# Changes to a nanobody against RL22

The target was RL22 from Enterocytozoonidae.

Target sequence: MTAEIRKFVVDFAEQKKDGIVASDDLISYLQAVMKVRNSKIFAAKELQFKDNTTSVEIECKENAVVKKNMKQYVRRFLRYKSLANYIKVMGDGSNKISLNYINPVEEDAEE

Starting nanobody, numbered sequentially along the chain: EVQLVESGGGLVQAGGSLRLSCVASGIRSFSDFSAWYRQPPGNERDWVATILNRRIFYADSVKGRFTVSRDNAKNTLYLQMNSLEPEDTATYYCWDRMRSIWGQGTLVTVSS

Computed backbone of the complex, before any changes:
């Protein structure tokens, strides 16, 4: 069975603009957490990170990390930064993962 | 109707200080998540500082010179700007992130 290369994009442009998420913090966190839990992936150079300032690209073999796992790592990062009450992690059906602000319950957003 | 109104801008010499105010009306208090931005003449709007609950974040360019505070009794957010430099010249905006509302801005001009 041949694993294809999978690429994830974690987009936090709004949070970068607001000064609460930085790409180097996210990369360092993911490397630390994923290295501890999946050291074989790092030893085989199966994970590569690209810093795009307002997003981070993660490349891996398809079976090493799936989208569900990547979303959980990003949620864990938000808890680590004490941001989980304000920011949710969204997927769009592709390999893109976005950080969106949580709307207050008492006020629905008007389109 | 929710509004944010900035005030306190003006002309000041380099090395001087100003305190900007942002008054929220139509709500009982600012959200947990508010920010100050600035737009230098002819440039894009830049982030200055964020208040997230009790945590305050500053852009590197203003760290140590600017201080954010809040007066809940007056429903007002403050930006104390010290050691002003000509590069701080901009229109300053406050922003309530959770409600997605901006103020109208207040102009700060720092002369050499």
């Amino acid at each position: 069975m041949t694993a294809e290369i999978r690429k994830f994009v974690v987009d936090f442009a709004e949070q970068k603009k607001d000064g609460i998420v930085a790409s180097d913090d996210l990369i360092s966190y993911l490397q630390a957490v994923m290295k501890v839990r999946n050291s074989k992936i790092f030893a085989a150079k199966e994970l590569q990170f690209k810093d795009n300032t307002t997003s981070v690209e993660i490349e891996c073999k398809e079976n090493a990390v799936v989208k569900k796992n990547m979303k959980q790592y990003v949620r864990r990062f938000l808890r680590y930064k004490s941001l989980a009450n304000y920011i949710k992690v969204m997927g769009d059906g592709s390999n893109k993962i976005s950080l969106n602000y949580i709307n207050p319950v008492e006020e629905d957003a008007e389109e | 109707e929710v509004q944010l109104v900035e005030s306190g801008g003006g002309l000041v010499q380099a090395g001087g200080s100003l305190r900007l105010s942002c008054v929220a009306s139509g709500i009982r208090s600012f959200s947990d998540f508010s920010a100050w931005y600035r737009q230098p003449p002819g440039n894009e709007r830049d982030w200055v500082a964020t208040i997230l609950n009790r945590r305050i974040f500053y852009a590197d360019s203003v760290k140590g010179r600017f201080t954010v505070s809040r007066d809940n009794a007056k429903n007002t957010l403050y930006l104390q700007m010290n050691s002003l430099e000509p590069e701080d010249t901009a229109t300053y905006y406050c922003w309530d992130r959770m409600r997605s509302i901006w103020g109208q801005g207040t102009l700060v001009t720092v002369s050499s």

All structures and binding outcomes here came from prediction rather than measurement.

1. N53D was tried, and modelled binding rose. This CDR2 position only grazed target Y86, whether as amide or as acid. Nearby, binder D32 gained a hydrogen bond to Y86, binder F33 settled against the same ring, and binder L52 met target I20, suggesting an indirect benefit. The variant became the working design.

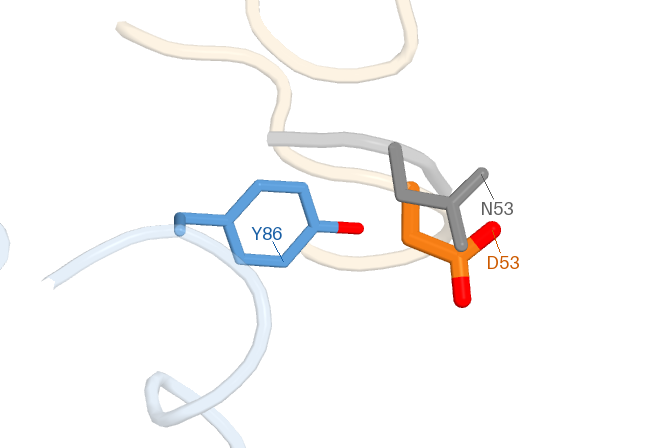
N53D beside target Y86, with the old side chain gray, the new one orange and target residues blue. In every panel, a dashed line is a polar contact in that particular model; the text counts only contacts that most of the models share.

2. For F33Y/L52Y/F57I, the predicted outcome was a loss of affinity against the working design. Binder Y33 in CDR1 still lay against target I20, Y86 and Y101, and binder I57 in CDR2 against I20. Binder Y52 left I20, reaching target S82 and L83 and hydrogen bonding to the K81 backbone. Binder D32 lost its hydrogen bond to target Y86, and binder T50 its bond to the target D18 backbone, which may have outweighed the new contacts.

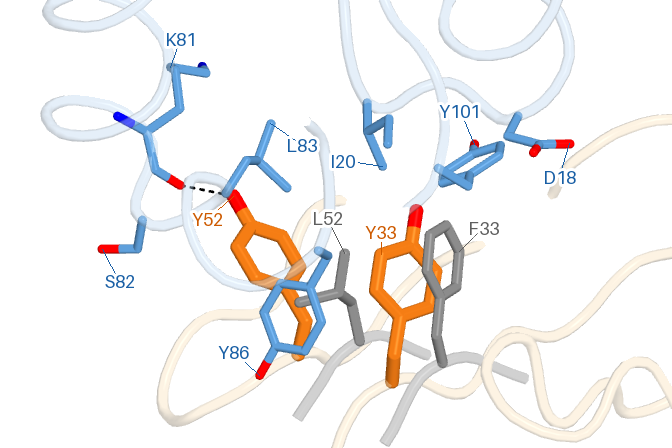
L52Y and F33Y among target I20, K81, S82, L83, Y86 and Y101.

3. When D32P/R55F/R97E was examined, the result was a large loss in computed binding. No reliable complex emerged. In the working design, R97 of CDR3 formed salt bridges with target E14 and D18, so a glutamate there would probably have been repelled. The hydrogen-bonding side chains of binder D32 and R55 were also removed, leaving the cause unresolved.

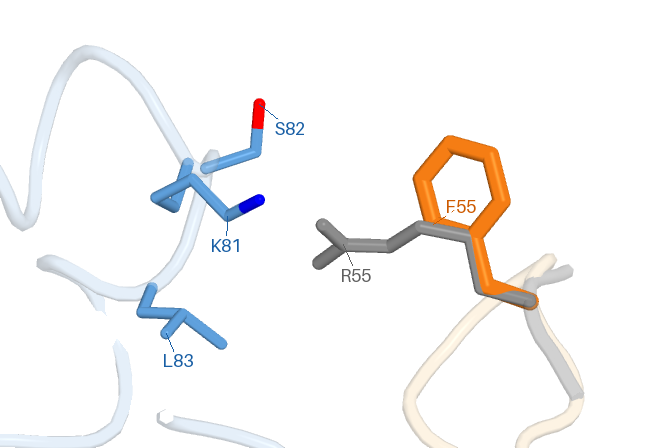
R55F laid onto the earlier design's pose, near target K81, S82 and L83.

4. Under F33Y/R55Y/R97L, predicted affinity fell steeply, and the binder could not be placed with confidence. Leucine at binder position 97 offered no charge to the acidic pair on the target helix, a plausible cost that could not be separated from the effects of the new tyrosines.

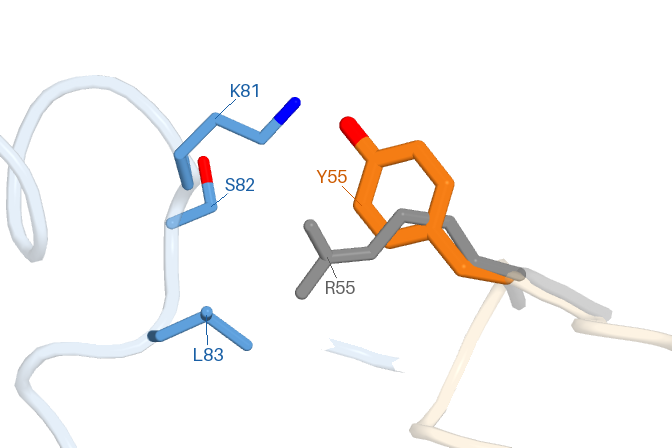
R55Y overlaid on the earlier pose, beside target K81, S82 and L83.

5. With L52M, modelled binding suffered. The binder's leucine had rested on target I20 and Y86, whereas methionine lay against L83 and Y86, and binder D32 lost its hydrogen bond to Y86. Both side chains are hydrophobic, so the compact, branched shape of leucine seemed to matter.

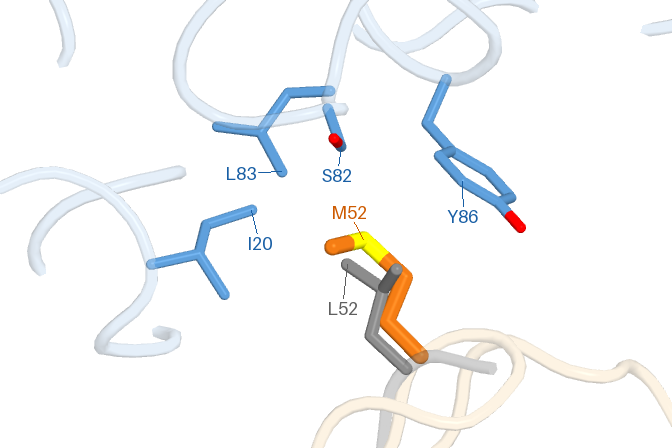
L52M with target I20, S82, L83 and Y86.

6. F33M/T50V amounted to a severe downgrade in predicted binding, with no dependable bound structure. Valine resembles threonine in shape but lacks the hydroxyl suited to binder T50's hydrogen bond with the target D18 backbone. That may have contributed, although the binder's F33 ring was replaced at the same time.

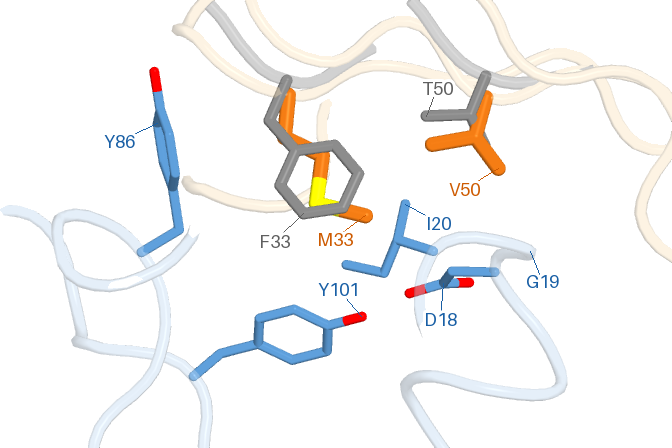
F33M and T50V on the earlier pose, with target D18, G19, I20, Y86 and Y101.

7. F33I/D53V/R99H was tried, and computed binding dropped. Binder F33 had been seated against target I20, Y86 and Y101, while binder D53 and R99 had only brushed target Y86 and P104, respectively. The variant's placement was too uncertain for contacts to explain the loss.

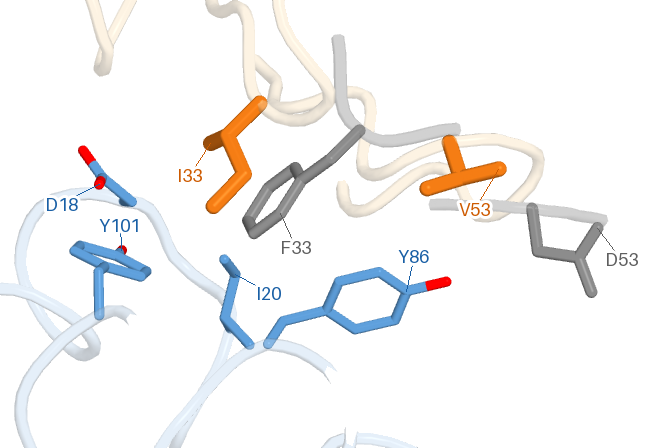
F33I and D53V near target D18, I20, Y86 and Y101.

8. For F33W, the prediction was a loss of affinity. Tryptophan kept the target partners of phenylalanine, but binder W47 parted from target K17, binder L52 parted from target I20, and binder T50 lost its bond to the target D18 backbone. The larger ring apparently fitted at its neighbours' expense.

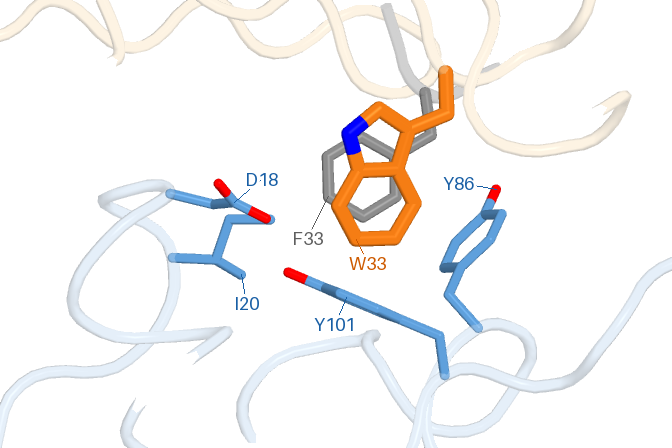
F33W among target D18, I20, Y86 and Y101.

9. Examination of D32N/T50Y/F57Y gave a large predicted loss relative to the working design. No trustworthy complex was found. Binder T50 had sat within hydrogen-bonding reach of the target backbone, where a tyrosine may have been too bulky, and binder F57 gained a hydroxyl near hydrophobic target I20. None of these changes was tested alone.

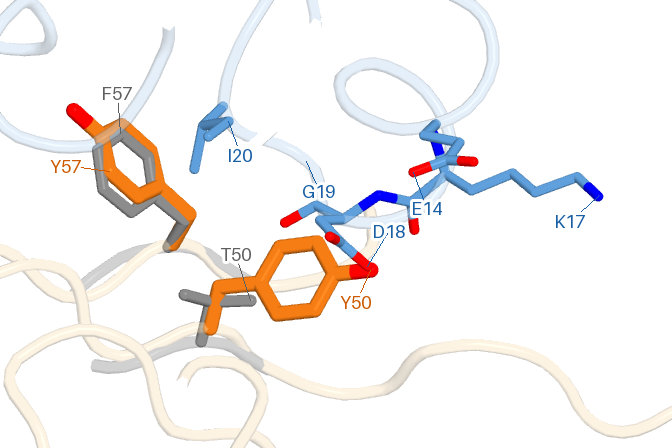
F57Y and T50Y on the earlier pose, with target E14, K17, D18, G19 and I20.

10. Under D32L/M98G/R99H, expected affinity went down, and the binding geometry became uncertain. M98 in CDR3 had leaned on target Y86 and P104. Glycine removed that side chain and may have loosened the loop, while leucine could not reproduce binder D32's hydrogen bond.

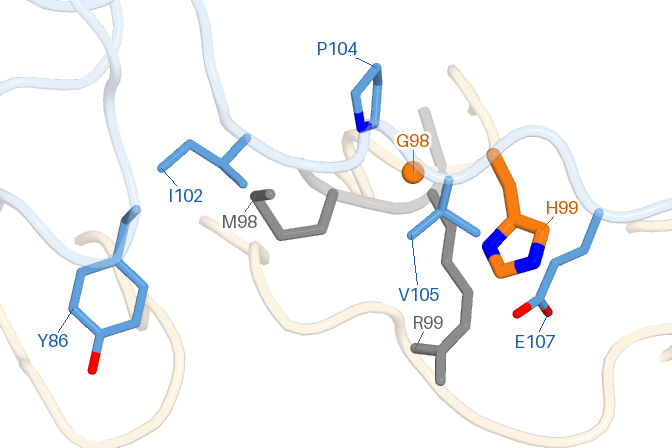
M98G and R99H near target Y86, I102 and P104.

11. In the case of L52F/F57T, predicted binding suffered badly, and the complex was poorly defined. Both original CDR2 side chains had pressed against target I20. Enlarging one while making the other small and polar probably spoiled their fit to this hydrophobic patch.

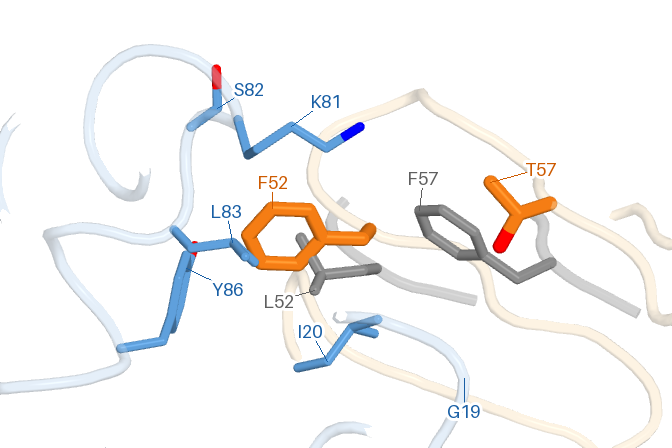
L52F and F57T with target G19, I20, L83 and Y86.

12. M98A proved a downgrade to modelled binding and gave no convincing placement. As a lone change, it pointed to the binder's methionine itself: alanine was presumably too short to reach target Y86 and P104.

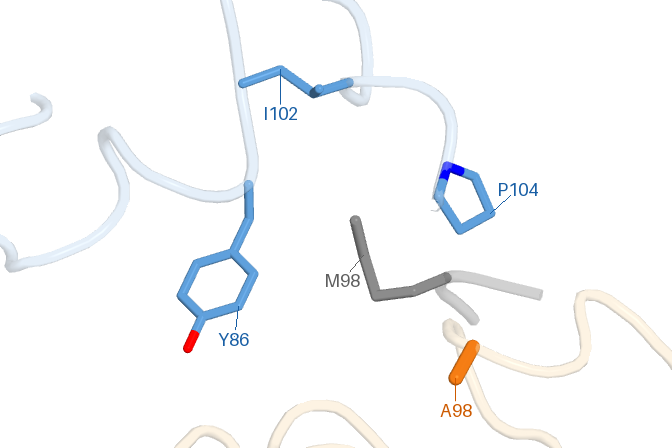
M98A beside target Y86, I102 and P104.

13. D32V/F33R/R99Y was tried, and predicted binding fell. Arginine at binder position 33 would have brought a charge among target I20, Y86 and Y101, a largely nonpolar setting. With other changes present and no reliable structure, that explanation remained tentative.

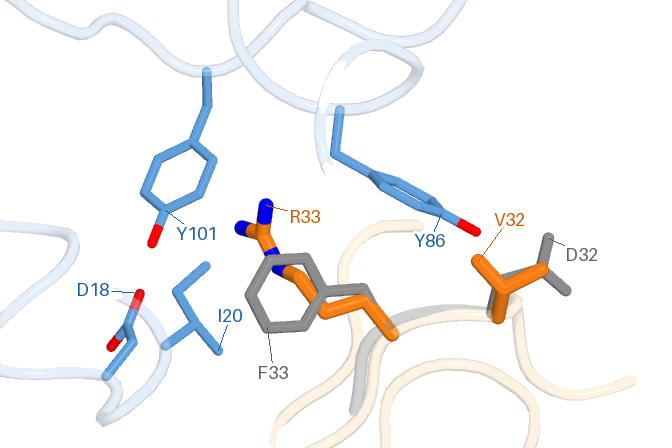
F33R and D32V on the earlier pose, with target D18, I20, Y86 and Y101.

14. For R97G, the computed outcome was a large loss of affinity, with no well-defined complex. Glycine could supply neither the salt bridges to target E14 and D18 nor the packing against target Y101. This change isolated the importance of the binder's arginine, consistent with rounds 3 and 4.

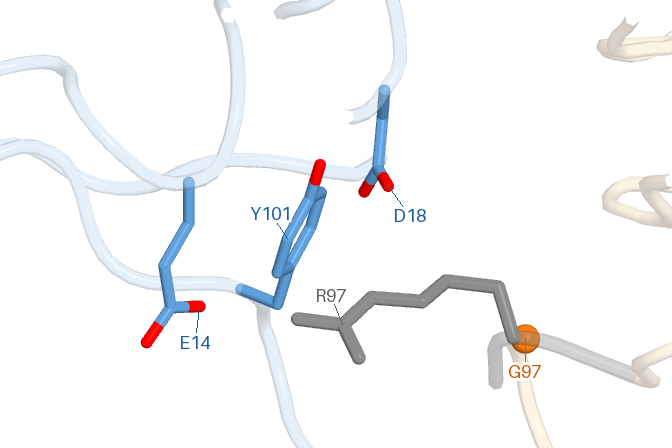
R97G on the earlier pose, beside target E14, D18 and Y101.

15. When M98S/R99H was examined, predicted binding fell far below that of the working design, and the binder's position was unresolved. Small, polar serine was probably a poor substitute for methionine against target Y86 and P104, though the adjacent histidine may have added to the loss. The working design still carried only N53D.

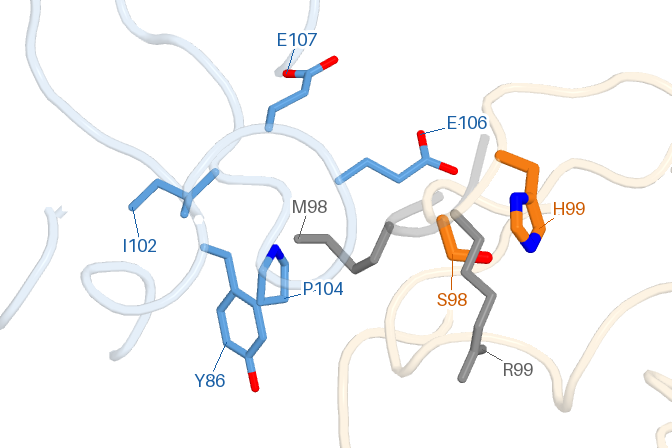
M98S and R99H near target Y86, I102, P104, E106 and E107.

16. Under D32V/F33L, predicted affinity went up. Binder V32 stayed against target Y86 without the former hydrogen bond, and binder D53 now bonded to that tyrosine instead. Binder L33 kept target Y101 but exchanged I20 and Y86 for D18, while binder M98 also reached Y101. The aliphatic CDR1 pair may have let its neighbours settle more favorably, though neither change could be credited alone. Both joined the working design.

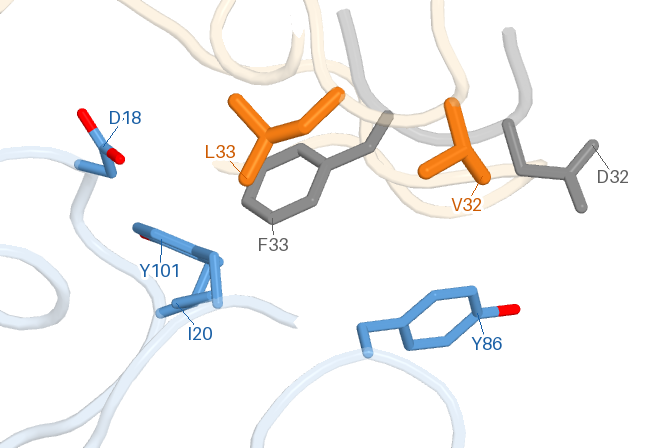
F33L and D32V among target D18, I20, Y86 and Y101.

17. With I27E/R97K, modelled binding suffered greatly. Binder position 27 in CDR1 made no lasting target contact in either form. Binder K97 kept the salt bridge to target D18 and the packing on Y101 but lost the bridge to E14. Arginine's broad guanidinium group seemed better able to span both acids, although an effect of the new glutamate could not be excluded. Neither change was kept.

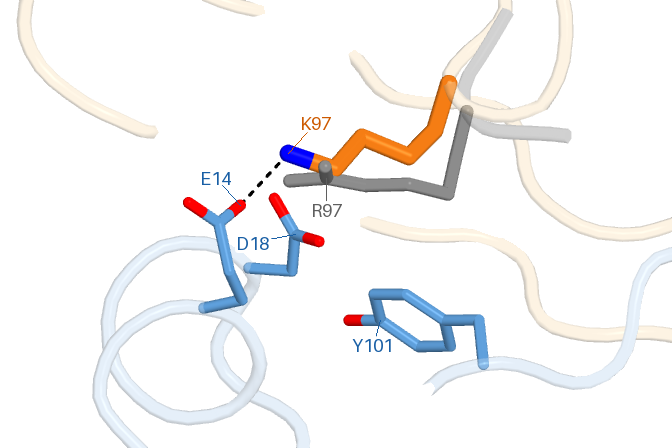
R97K beside target E14, D18 and Y101.

18. F30M/S34L/R55L amounted to an upgrade in predicted binding. Binder positions 30 and 34 in CDR1 had no persistent target contact before or after. In CDR2, L55 gave up arginine's hydrogen bonds to the backbone of target K81 and S82 and only skimmed S82, L83 and Y86. Binder L33 and T50 both gained packing against target I20, suggesting an indirect adjustment that could not be assigned to any one change. All were kept.

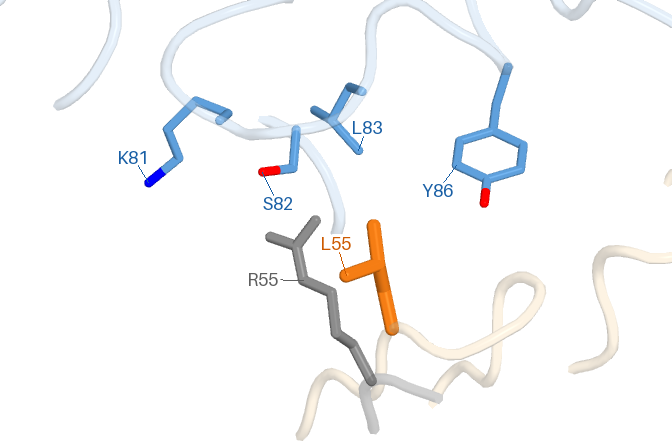
R55L near target K81, S82, L83 and Y86.

The best design overall carried F30M/D32V/F33L/S34L/N53D/R55L. It was predicted to bind far better than the starting nanobody, with moderate confidence in its interface.

Final sequence: EVQLVESGGGLVQAGGSLRLSCVASGIRSMSVLLAWYRQPPGNERDWVATILDRLIFYADSVKGRFTVSRDNAKNTLYLQMNSLEPEDTATYYCWDRMRSIWGQGTLVTVSS

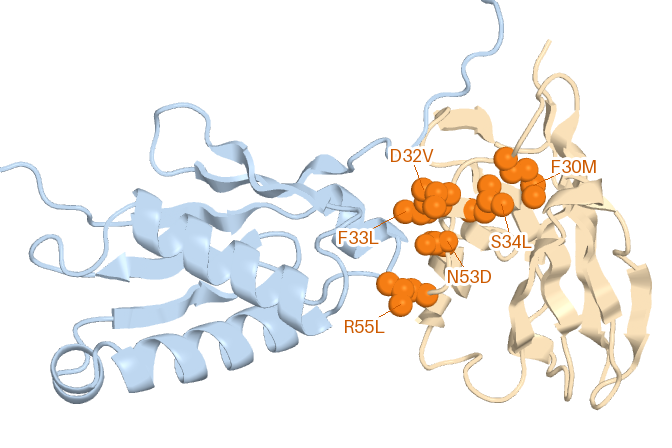
The whole final complex, with the target pale blue, the binder pale orange and side chains that differ from the start as orange spheres.

Against this target, the predictions favored arginine at binder position 97, bridging target E14 and D18 and lying against Y101. They also retained hydrogen bonds from binder Y37, W47 and T50 to the target's K17 and D18 segment, although the framework residues Y37 and W47 were never varied. Target I20, Y86 and Y101 were best served by hydrophobic binder side chains: leucine at 33 and 52, phenylalanine at 57 and methionine at 98, with aspartate at 53 hydrogen bonding to Y86. The hydrogen bonds of binder D32 and R55 were dispensable in the combinations that introduced valine and leucine there.

The predictions argued against replacing binder R97, shortening M98, enlarging position 33 or exchanging L52 for a longer or aromatic side chain. Variants altering binder T50 or F57 also fared poorly, though always alongside other changes.